# Reading a Binder Interface, One Substitution at a Time

The target is damage-inducible protein DinB from Bacteroidota.

Target sequence: MDTNNLTGAIAALMDEYKKAVDELIIVIRPINPQQLLKTIEPVSSNTDCISIQTILTHVAASMFSYAIYIENSVGLHTIRPERQEFDEVLPYISLIQEALNYNEDFFNRNPNITMEELNPARKINTRWGQQYDVEQMLEHAIVHILRHRRQIKNALAQFNS

Starting binder: MAKREFDDSKDDRFVYYYATDLFRQVMNGNLIDLDEFIEVVKDFSPKQKKYLKKRLKSLIQILKDDLKADGDNLTEDLKDAIKRLKKYLKVLK

Folding the sequences together gives this model.
């Protein structure tokens, strides 16, 4: 009757994903348009990290991408939406919350999805060259939020010095 | 007066939450005391320890991949997170 190691993992990961998103929103909500657009020094070679704007565009797009990788691993054919760039923070907050809801809705419809996969041939192949199971994709989605939240906090501290 | 039986910390669901929360605290710069970590995991079953090892190895690899991709202004933070996660792995062995 252990219906729930996979269910337990989904619940734990989605709770932590929500916590990570909530923490990000707290950091970004007070950001004004000048701070959003300001170039972070030193200028990154990664074009997704030039400003808080590019970081948030990347974060929101990635939240959809991780979910879509997972959807397509179970036979769906979802196409990634276009990246959306804004010059204010509130649209980014709305889009990130929409992305989180998109993830929650998928798992509510697929509660029995296989989370752990040990056979490399059945893992998800990402375009950045890594192979993940569903559990690892969700782990990476959470890591991605936490890492970029810290990056944004560091940028804000730089701007206020 | 009946005593509650306590071992909710050994529940498999608890291990999923603990692994994820441990990582989140490390990424937030909150260092969980190694003595606290030892105390929590010493009563884990072999299956629970195996799962926690898997999660820690996966998180370390994710951070290494991100270190290569994400660049310069988080490098020391990501290296510090990797070091702490490796310390937790060492304790599990």
């Amino acid at each position: 009757m252990d219906t729930n190691n996979l269910t337990g993992a989904i619940a734990a990961l989605m709770d932590e994903y929500k916590k990570a998103v909530d923490e990000l929103i707290i950091v970004i909500r007070p950001i004004n348009p000048q701070q959003l657009l300001k170039t972070i020094e030193p200028v990154s070679s990664n074009t997704d990290c030039i400003s808080i704007q590019t970081i948030l565009t990347h974060v929101a797009a990635s939240m959809f991408s991780y979910a879509i990788y997972i959807e397509n691993s179970v036979g769906l054919h979802t196409i990634r939406p276009e990246r959306q760039e804004f010059d204010e923070v509130l649209p980014y907050i709305s889009l990130i919350q929409e992305a989180l809801n998109y993830n929650e809705d998928f798992f509510n419809r697929n509660p029995n999805i296989t989370m752990e996969e040990l056979n490399p041939a059945r893992k998800i192949n990402t375009r950045w060259g890594q192979q993940y199971d569903v559990e690892q994709m969700l782990e990476h989605a959470i890591v991605h939020i936490l890492r970029h939240r810290r990056q944004i906090k560091n940028a804000l501290a730089q701007f206020n010095s | 007066m009946a005593k509650r039986e306590f071992d909710d910390s050994k529940d498999d669901r608890f291990v999923y939450y603990y692994a994820t929360d441990l990582f989140r605290q490390v990424m937030n710069g909150n260092l969980i005391d190694l003595d606290e970590f030892i105390e929590v995991v010493k009563d884990f079953s072999p299956k629970q320890k195996k799962y926690l090892k898997k999660r820690l190895k996966s998180l370390i690899q994710i951070l290494k991949d991100d270190l290569k991709a994400d660049g310069d202004n988080l490098t020391e933070d990501l290296k510090d997170a990797i070091k702490r996660l490796k310390k937790y792995l060492k304790v599990l062995k």

Every structure and every binding effect below is computed, with a model judging each interface in silico; nothing here is measured.

## Helix 3 and the loop that follows it

The starting binder serves as the first reference. Under D65N (helix 3) and L74W (the loop after it), predicted affinity for the target holds steady. Asn65 still packs against the target's Gln130, as Asp65 does. Leu74 rests on the target's Arg147, Arg150 and Gln151; Trp74 keeps the first and last but loses Arg150. Small gains and losses elsewhere plausibly cancel out. The reference stays as it is.

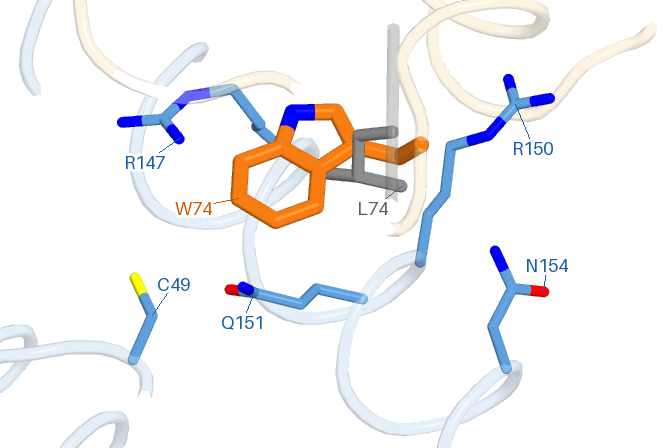
Close-up of L74W, with the old side chain gray, the new one orange and the target's Cys49, Arg147, Arg150, Gln151 and Asn154 blue. In every panel, a dashed line is a polar contact in that particular model; a bond that most other predictions lack is treated as absent in the text.

With M27K (helix 1) and R55L (helix 3), predicted binding weakens dramatically, and the reference is kept. In the reference, Met27 packs on the target's Leu146 and Arg147, while Arg55 forms a salt bridge with its Glu139. The variant has no reliable modelled placement, so its new contacts are unknown. A likely reason is charge: Lys27 would sit near arginine, and Leu55 cannot pair with Glu139.

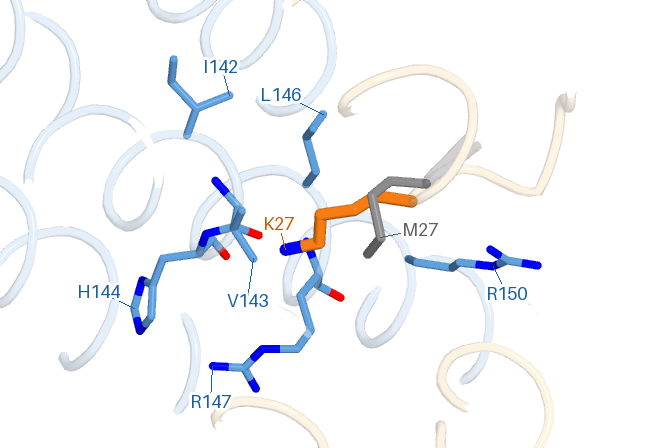
Close-up of M27K, laid onto the earlier design's pose, with the target's Ile142, Val143, His144, Leu146, Arg147 and Arg150.

The next variant pairs K3Y, in the N-terminal loop, with D66A, in helix 3. Its predicted affinity for the target increases, so it becomes the new reference. Position 3 has no steady target contact before or after. Asp66 hydrogen-bonds to the target's His140 and forms a salt bridge with Arg147; Ala66 only packs on Arg147. Asp65 gains a hydrogen bond to Gln130, but the contacts don't really explain a gain that comes with such losses.

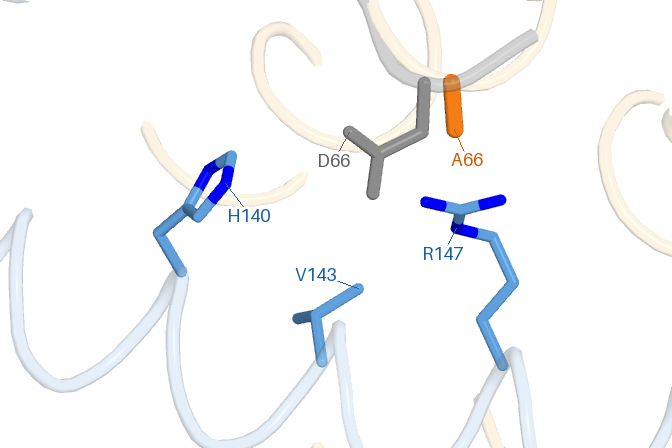
Close-up of D66A, with the target's His140, Val143 and Arg147.

Quick pass on L59Y (helix 3) and L74A (the following loop): the pair seems to hurt binding, by prediction, and is not carried forward. Leu59 only grazes the target's Val143, whereas Tyr59 packs on and hydrogen-bonds to Glu139. Leu74 packs on Arg147 and Arg150, but Ala74 has no steady contact. The pose also shifts, and the binder's Phe23 loses Glu139. Alanine is probably too small to replace leucine's packing.

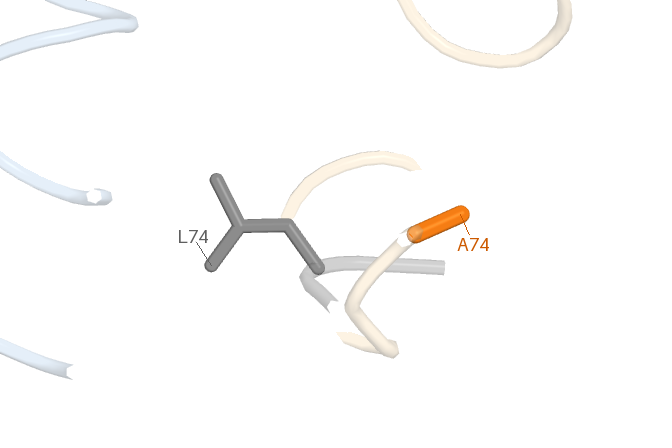
Close-up of L74A, with the old binder laid onto the new pose and no target residue close enough to be drawn.

With K54Q (helix 3) and D72Y (the loop) in place, the target is predicted to be engaged worse than by the reference, which therefore stands. Lys54 packs on the target's Glu116 and forms salt bridges with Asp133 and Glu135; Gln54 hardly reaches Glu116. Asp72 has no steady contact, while Tyr72 packs on Ser44. The inference is that neutral glutamine cannot replace lysine's charge pairing with this acidic patch.

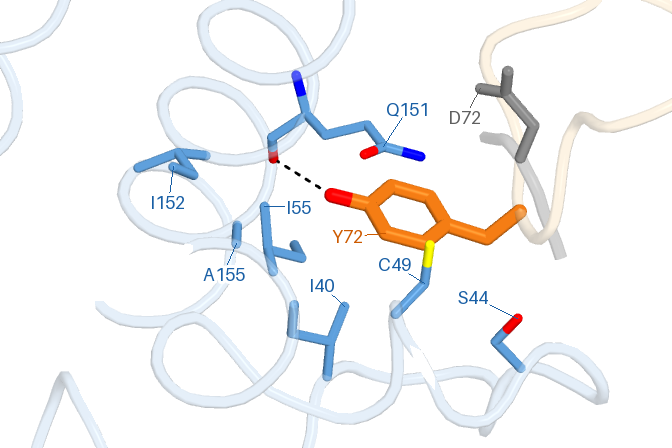
Close-up of D72Y, with the target's Ile40, Ser44, Cys49, Ile55, Gln151, Ile152 and Ala155.

## The helix 1 face and the start of helix 4

Under F23W (helix 1) and D77R (helix 4), predicted affinity goes down sharply, and the reference is unchanged. Phe23 packs on the target's Glu139 and Val143; Asp77 packs on Arg150 and forms a salt bridge with it. No trustworthy pose emerges for the variant. One plausible problem is that Arg77 would replace an attractive charge pair with a repulsive one.

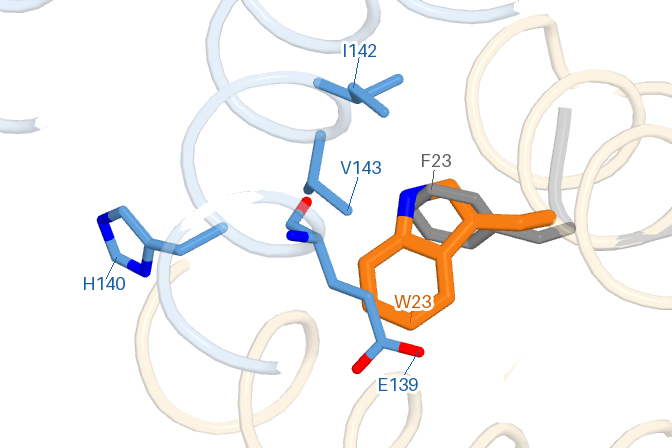
Close-up of F23W, laid onto the earlier design's pose, with the target's Glu139, His140, Ile142 and Val143.

With D21R (helix 1) and L74F (the loop before helix 4), binding is predicted to weaken, and the reference remains. Asp21 lies near the target's Glu16, a like charge; Arg21 makes only slight contact with it. Phe74 trades Leu74's packing on Arg147 for Gln151 and Asn154, keeping Arg150. The contacts do not explain the result: removing a like-charge pair might have been expected to help.

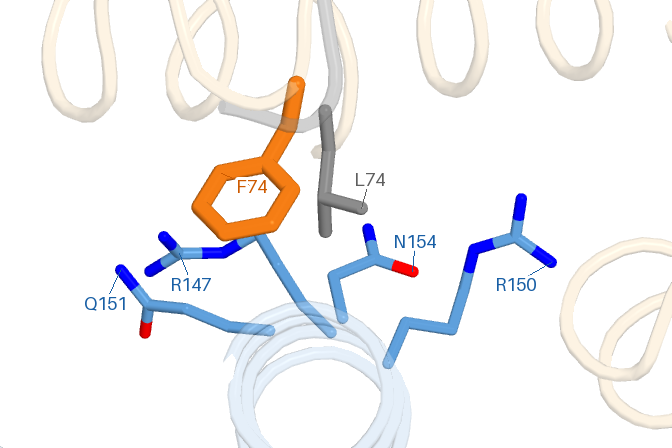
Close-up of L74F, with the target's Arg147, Arg150, Gln151 and Asn154.

The R55K (helix 3) and L78K (helix 4) variant's predicted affinity decreases severely, leaving the reference in place. Arg55 packs on the target's Glu139 and forms a salt bridge with it, while Leu78 packs on Arg147. The variant's own contacts cannot be read, for want of a dependable pose. Lysine keeps the positive charge at position 55, but at 78 it would bring one near arginine, a possible source of trouble.

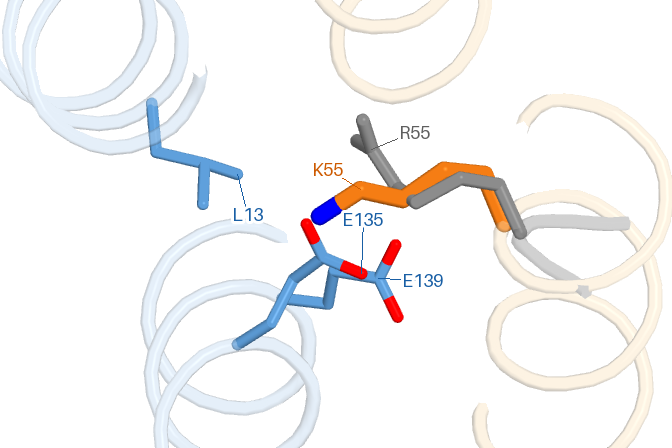
Close-up of R55K, laid onto the earlier design's pose, with the target's Leu13, Glu135 and Glu139.

Quick pass on D7K (the N-terminal loop) and Y17I (helix 1): the pair seems to help binding in the model, and it becomes the new reference. Position 7 has no steady target contact either way. Tyr17 packs on the target's Ala12 and Asp15 and hydrogen-bonds to Asp15; Ile17 keeps only Ala12. Phe23 now packs on Leu146 instead of Glu139. Isoleucine's nonpolar side chain may simply suit the alanine better.

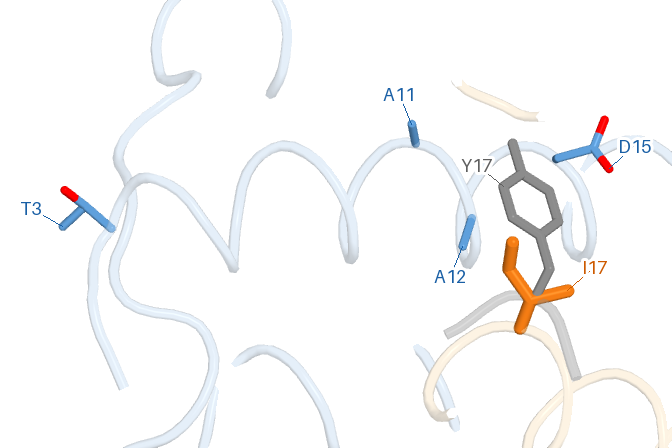
Close-up of Y17I, with the target's Thr3, Ala11, Ala12 and Asp15.

With R13Q and M27F in place, both in helix 1, the target is predicted to be engaged worse than by the reference, which is retained. Gln13 still packs on the target's Gly8 and adds a hydrogen bond to its backbone. Phe27 keeps Leu146 and Arg147 and adds Val143, while its backbone hydrogen bond moves from Arg150 to Arg149. Farther away, Asn73 and Asp77 each lose a hydrogen bond. Perhaps the bulkier phenylalanine disturbs the fit.

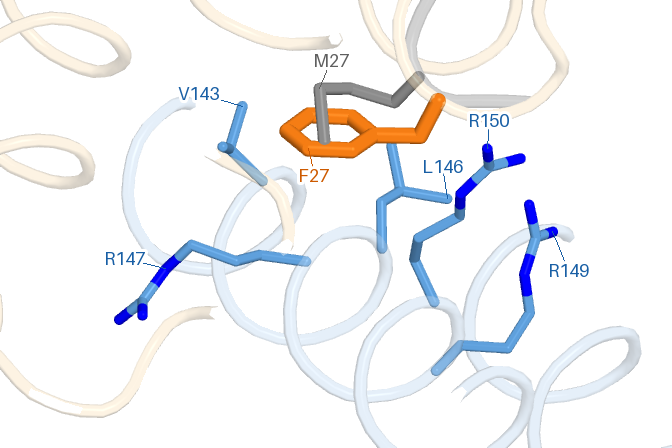
Close-up of M27F, with the target's Val143, Leu146, Arg147, Arg149 and Arg150.

Under M27H (helix 1) and A66Y (helix 3), predicted affinity goes down steeply, and the reference holds its place. Met27 packs on the target's Leu146 and Arg147, and Ala66 on Arg147. The model does not settle on a placement for the variant, so no replacement contacts can be described. Size offers one possible reason: tyrosine is far larger than alanine and may crowd this spot.

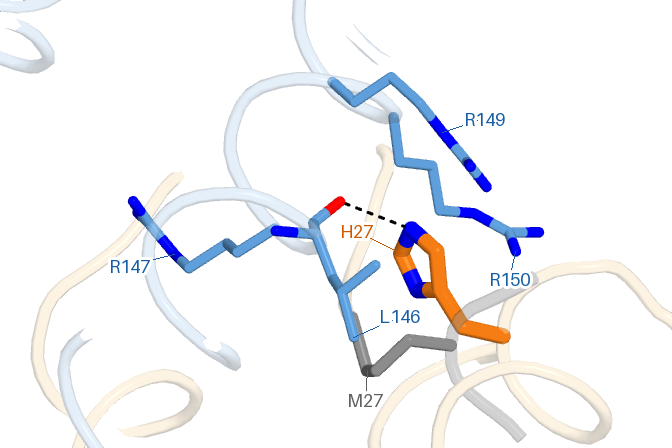
Close-up of M27H, with the target's Leu146, Arg147, Arg149 and Arg150.

## The middle of helix 3

With R4E (the N-terminal loop) and I62W (helix 3), binding is predicted to weaken greatly, and the reference stays. Arg4 has a salt bridge with the target's Asp15; Glu4, carrying the same charge as Asp15, has no steady contact. Ile62 packs on Glu139, His140 and Val143. Trp62 loses Glu139 but adds His144, Arg147 and a hydrogen bond to His140. The lost charge pair may matter, and the added contacts at 62 do not rescue the variant.

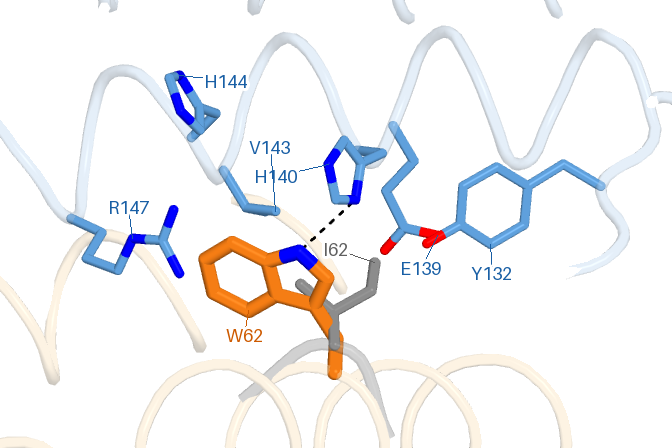
Close-up of I62W, with the target's Tyr132, Glu139, His140, Val143, His144 and Arg147.

The variant with I62E (helix 3) and G71E (the following loop) has a predicted affinity that decreases markedly, so nothing is carried forward. Glu62 packs on the target's His140 and Val143 and hydrogen-bonds to His140, but loses Glu139. Gly71 makes only marginal contacts, whereas Glu71 forms a salt bridge with Arg147. An acidic side chain at 62 is probably a poor match for nonpolar Val143 and nearby Glu139.

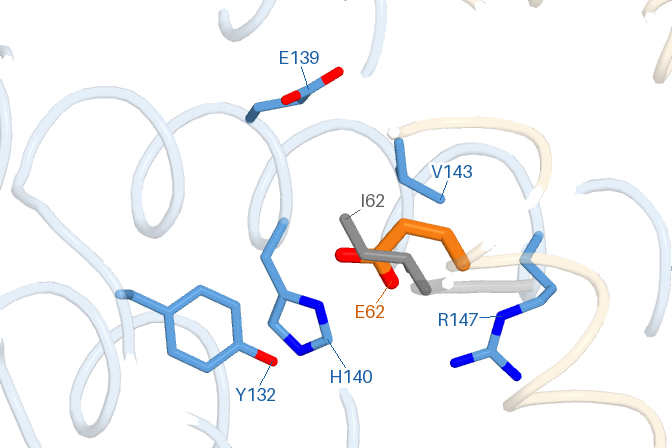
Close-up of I62E, with the target's Tyr132, Glu139, His140, Val143 and Arg147.

Quick pass on K54A and R55Q, neighbors in helix 3: together they seem to hurt binding badly, by prediction, and the reference survives. Lys54 forms salt bridges with the target's Glu116 and Asp133; Ala54 has no steady contact. Arg55's salt bridge with Glu139 becomes a hydrogen bond from Gln55. Ser58 and Ile62 also lose Glu139. The likely cause is the loss of two positive charges facing an acidic patch.

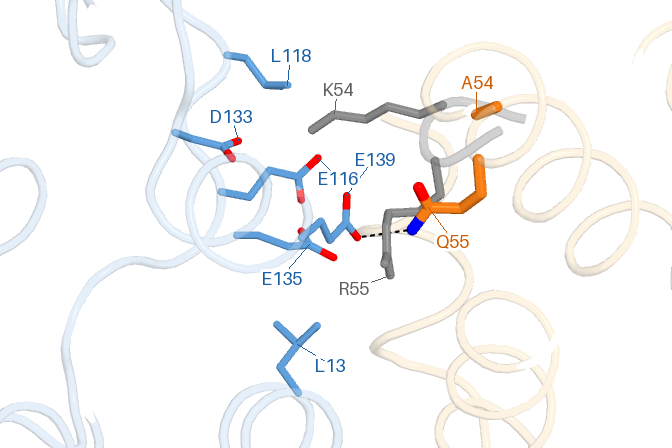
Close-up of R55Q and K54A, with the target's Leu13, Glu116, Leu118, Asp133, Glu135 and Glu139.

## From the helix 4 cap back to helix 1

With N73S (the loop) and D77N (helix 4) in place, the target is predicted to be engaged far worse than by the reference, which is kept. Asn73 hydrogen-bonds to the target's Gln151, including its backbone, and its own backbone bonds to Asn154; Ser73 keeps one bond to Gln151. Asn77 still packs on Arg150 but loses the salt bridge, along with a hydrogen bond to Asn154. Neutral asparagine cannot supply the charge that Arg150 appears to favor.

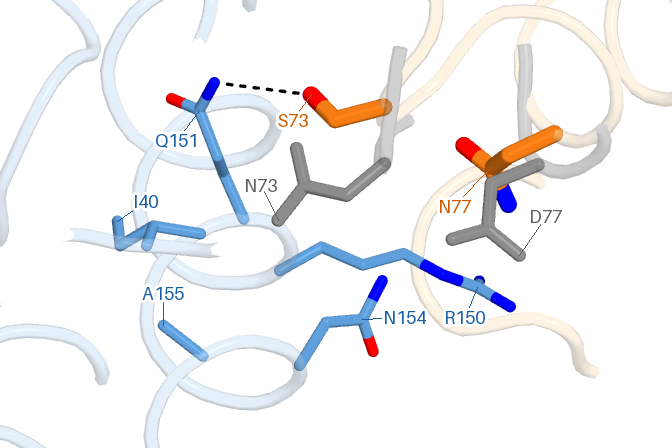
Close-up of N73S and D77N, with the target's Ile40, Arg150, Gln151, Asn154 and Ala155.

Under R13E (helix 1) and L59F (helix 3), predicted affinity goes down heavily, and the reference does not change. Glu13 packs on the target's Gly8, as Arg13 does, and adds a hydrogen bond to its backbone. Phe59 packs on Glu139, which Leu59 only brushes. Locally, both positions seem to gain, so the contacts leave this result unexplained.

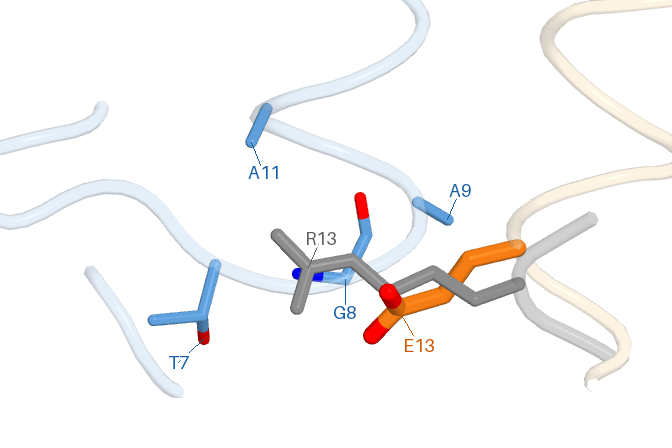
Close-up of R13E, with the target's Thr7, Gly8, Ala9 and Ala11.

With Y16L (helix 1) and R55K (helix 3), predicted binding improves by a large margin, and the variant becomes the reference. Tyr16 packs on the target's Ala9; Leu16 packs on Ala9 and Leu13. Arg55 pairs with Glu139, while Lys55 pairs with both Glu135 and Glu139. The pose shifts: Arg24 and Asn28 gain packing, but Lys54, Ser58 and Asp65 each lose a contact. Leucine's nonpolar match to Ala9 and Leu13 may contribute, though the two substitutions are not separated.

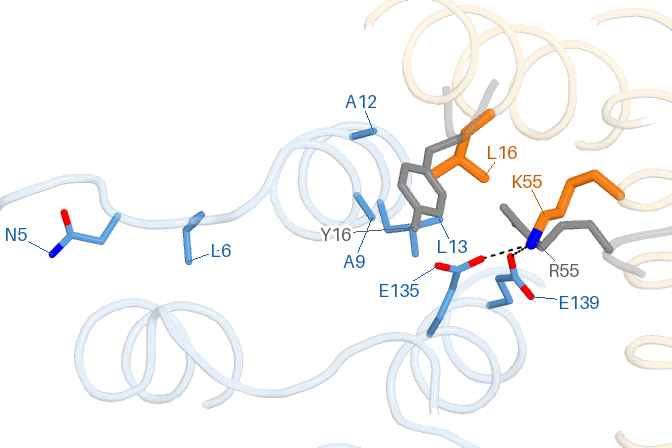
Close-up of Y16L and R55K, with the target's Asn5, Leu6, Ala9, Ala12, Leu13, Glu135 and Glu139.

## The assembled interface

This variant is the overall best, predicted to bind far better than the starting binder. It carries K3Y, D7K, Y16L, Y17I, R55K and D66A.

Final binder: MAYREFKDSKDDRFVLIYATDLFRQVMNGNLIDLDEFIEVVKDFSPKQKKYLKKKLKSLIQILKDALKADGDNLTEDLKDAIKRLKKYLKVLK

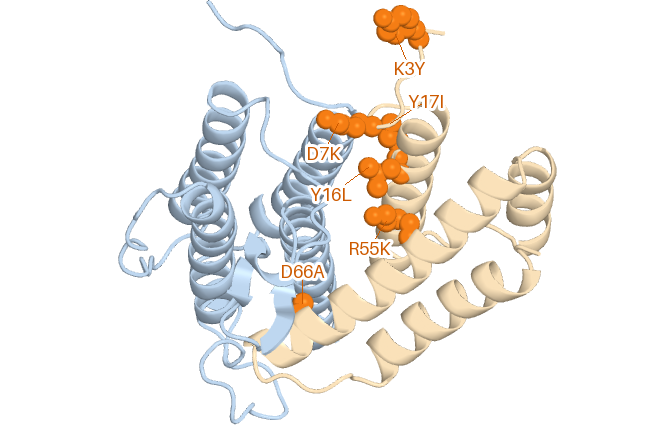
The whole final complex, with the target pale blue, the binder pale orange and the side chains that differ from the start shown as orange spheres.

## What this target wants from a binder

The predictions favor nonpolar side chains on helix 1 where it meets the target's Ala9, Ala12 and Leu13: Leu16 and Ile17 both arrive in improving variants, though each has a partner. Met27 suits the area around Leu146 and Arg147; lysine, phenylalanine and histidine there all appear in losing pairs.

On helix 3, positions 54 and 55 face acids and favor positive charge. Lys55 appears in both a losing and a winning pair, so it is clearly tolerated in the final setting; leucine and glutamine appear only in losing ones. Ile62 is best left alone, since both tryptophan and glutamate accompany large predicted losses. Leu59 also looks preferable to tyrosine or phenylalanine, and small Ala66 to tyrosine.

Near the target's arginines, acids fit. Asp77 pairs with Arg150, and both arginine and asparagine there come with large losses. Asp70 pairs with Arg147 but is never varied. At 74, tryptophan is tolerated, while alanine and phenylalanine sit in weaker pairs.

Avoid placing positive charge against the arginines, or stripping it from positions facing the acids. Be wary, too, of counting contacts: Glu13, Phe59 and Trp62 all gain some, yet their variants are predicted to bind far worse. Because the substitutions come in pairs, each lesson about a single position remains provisional.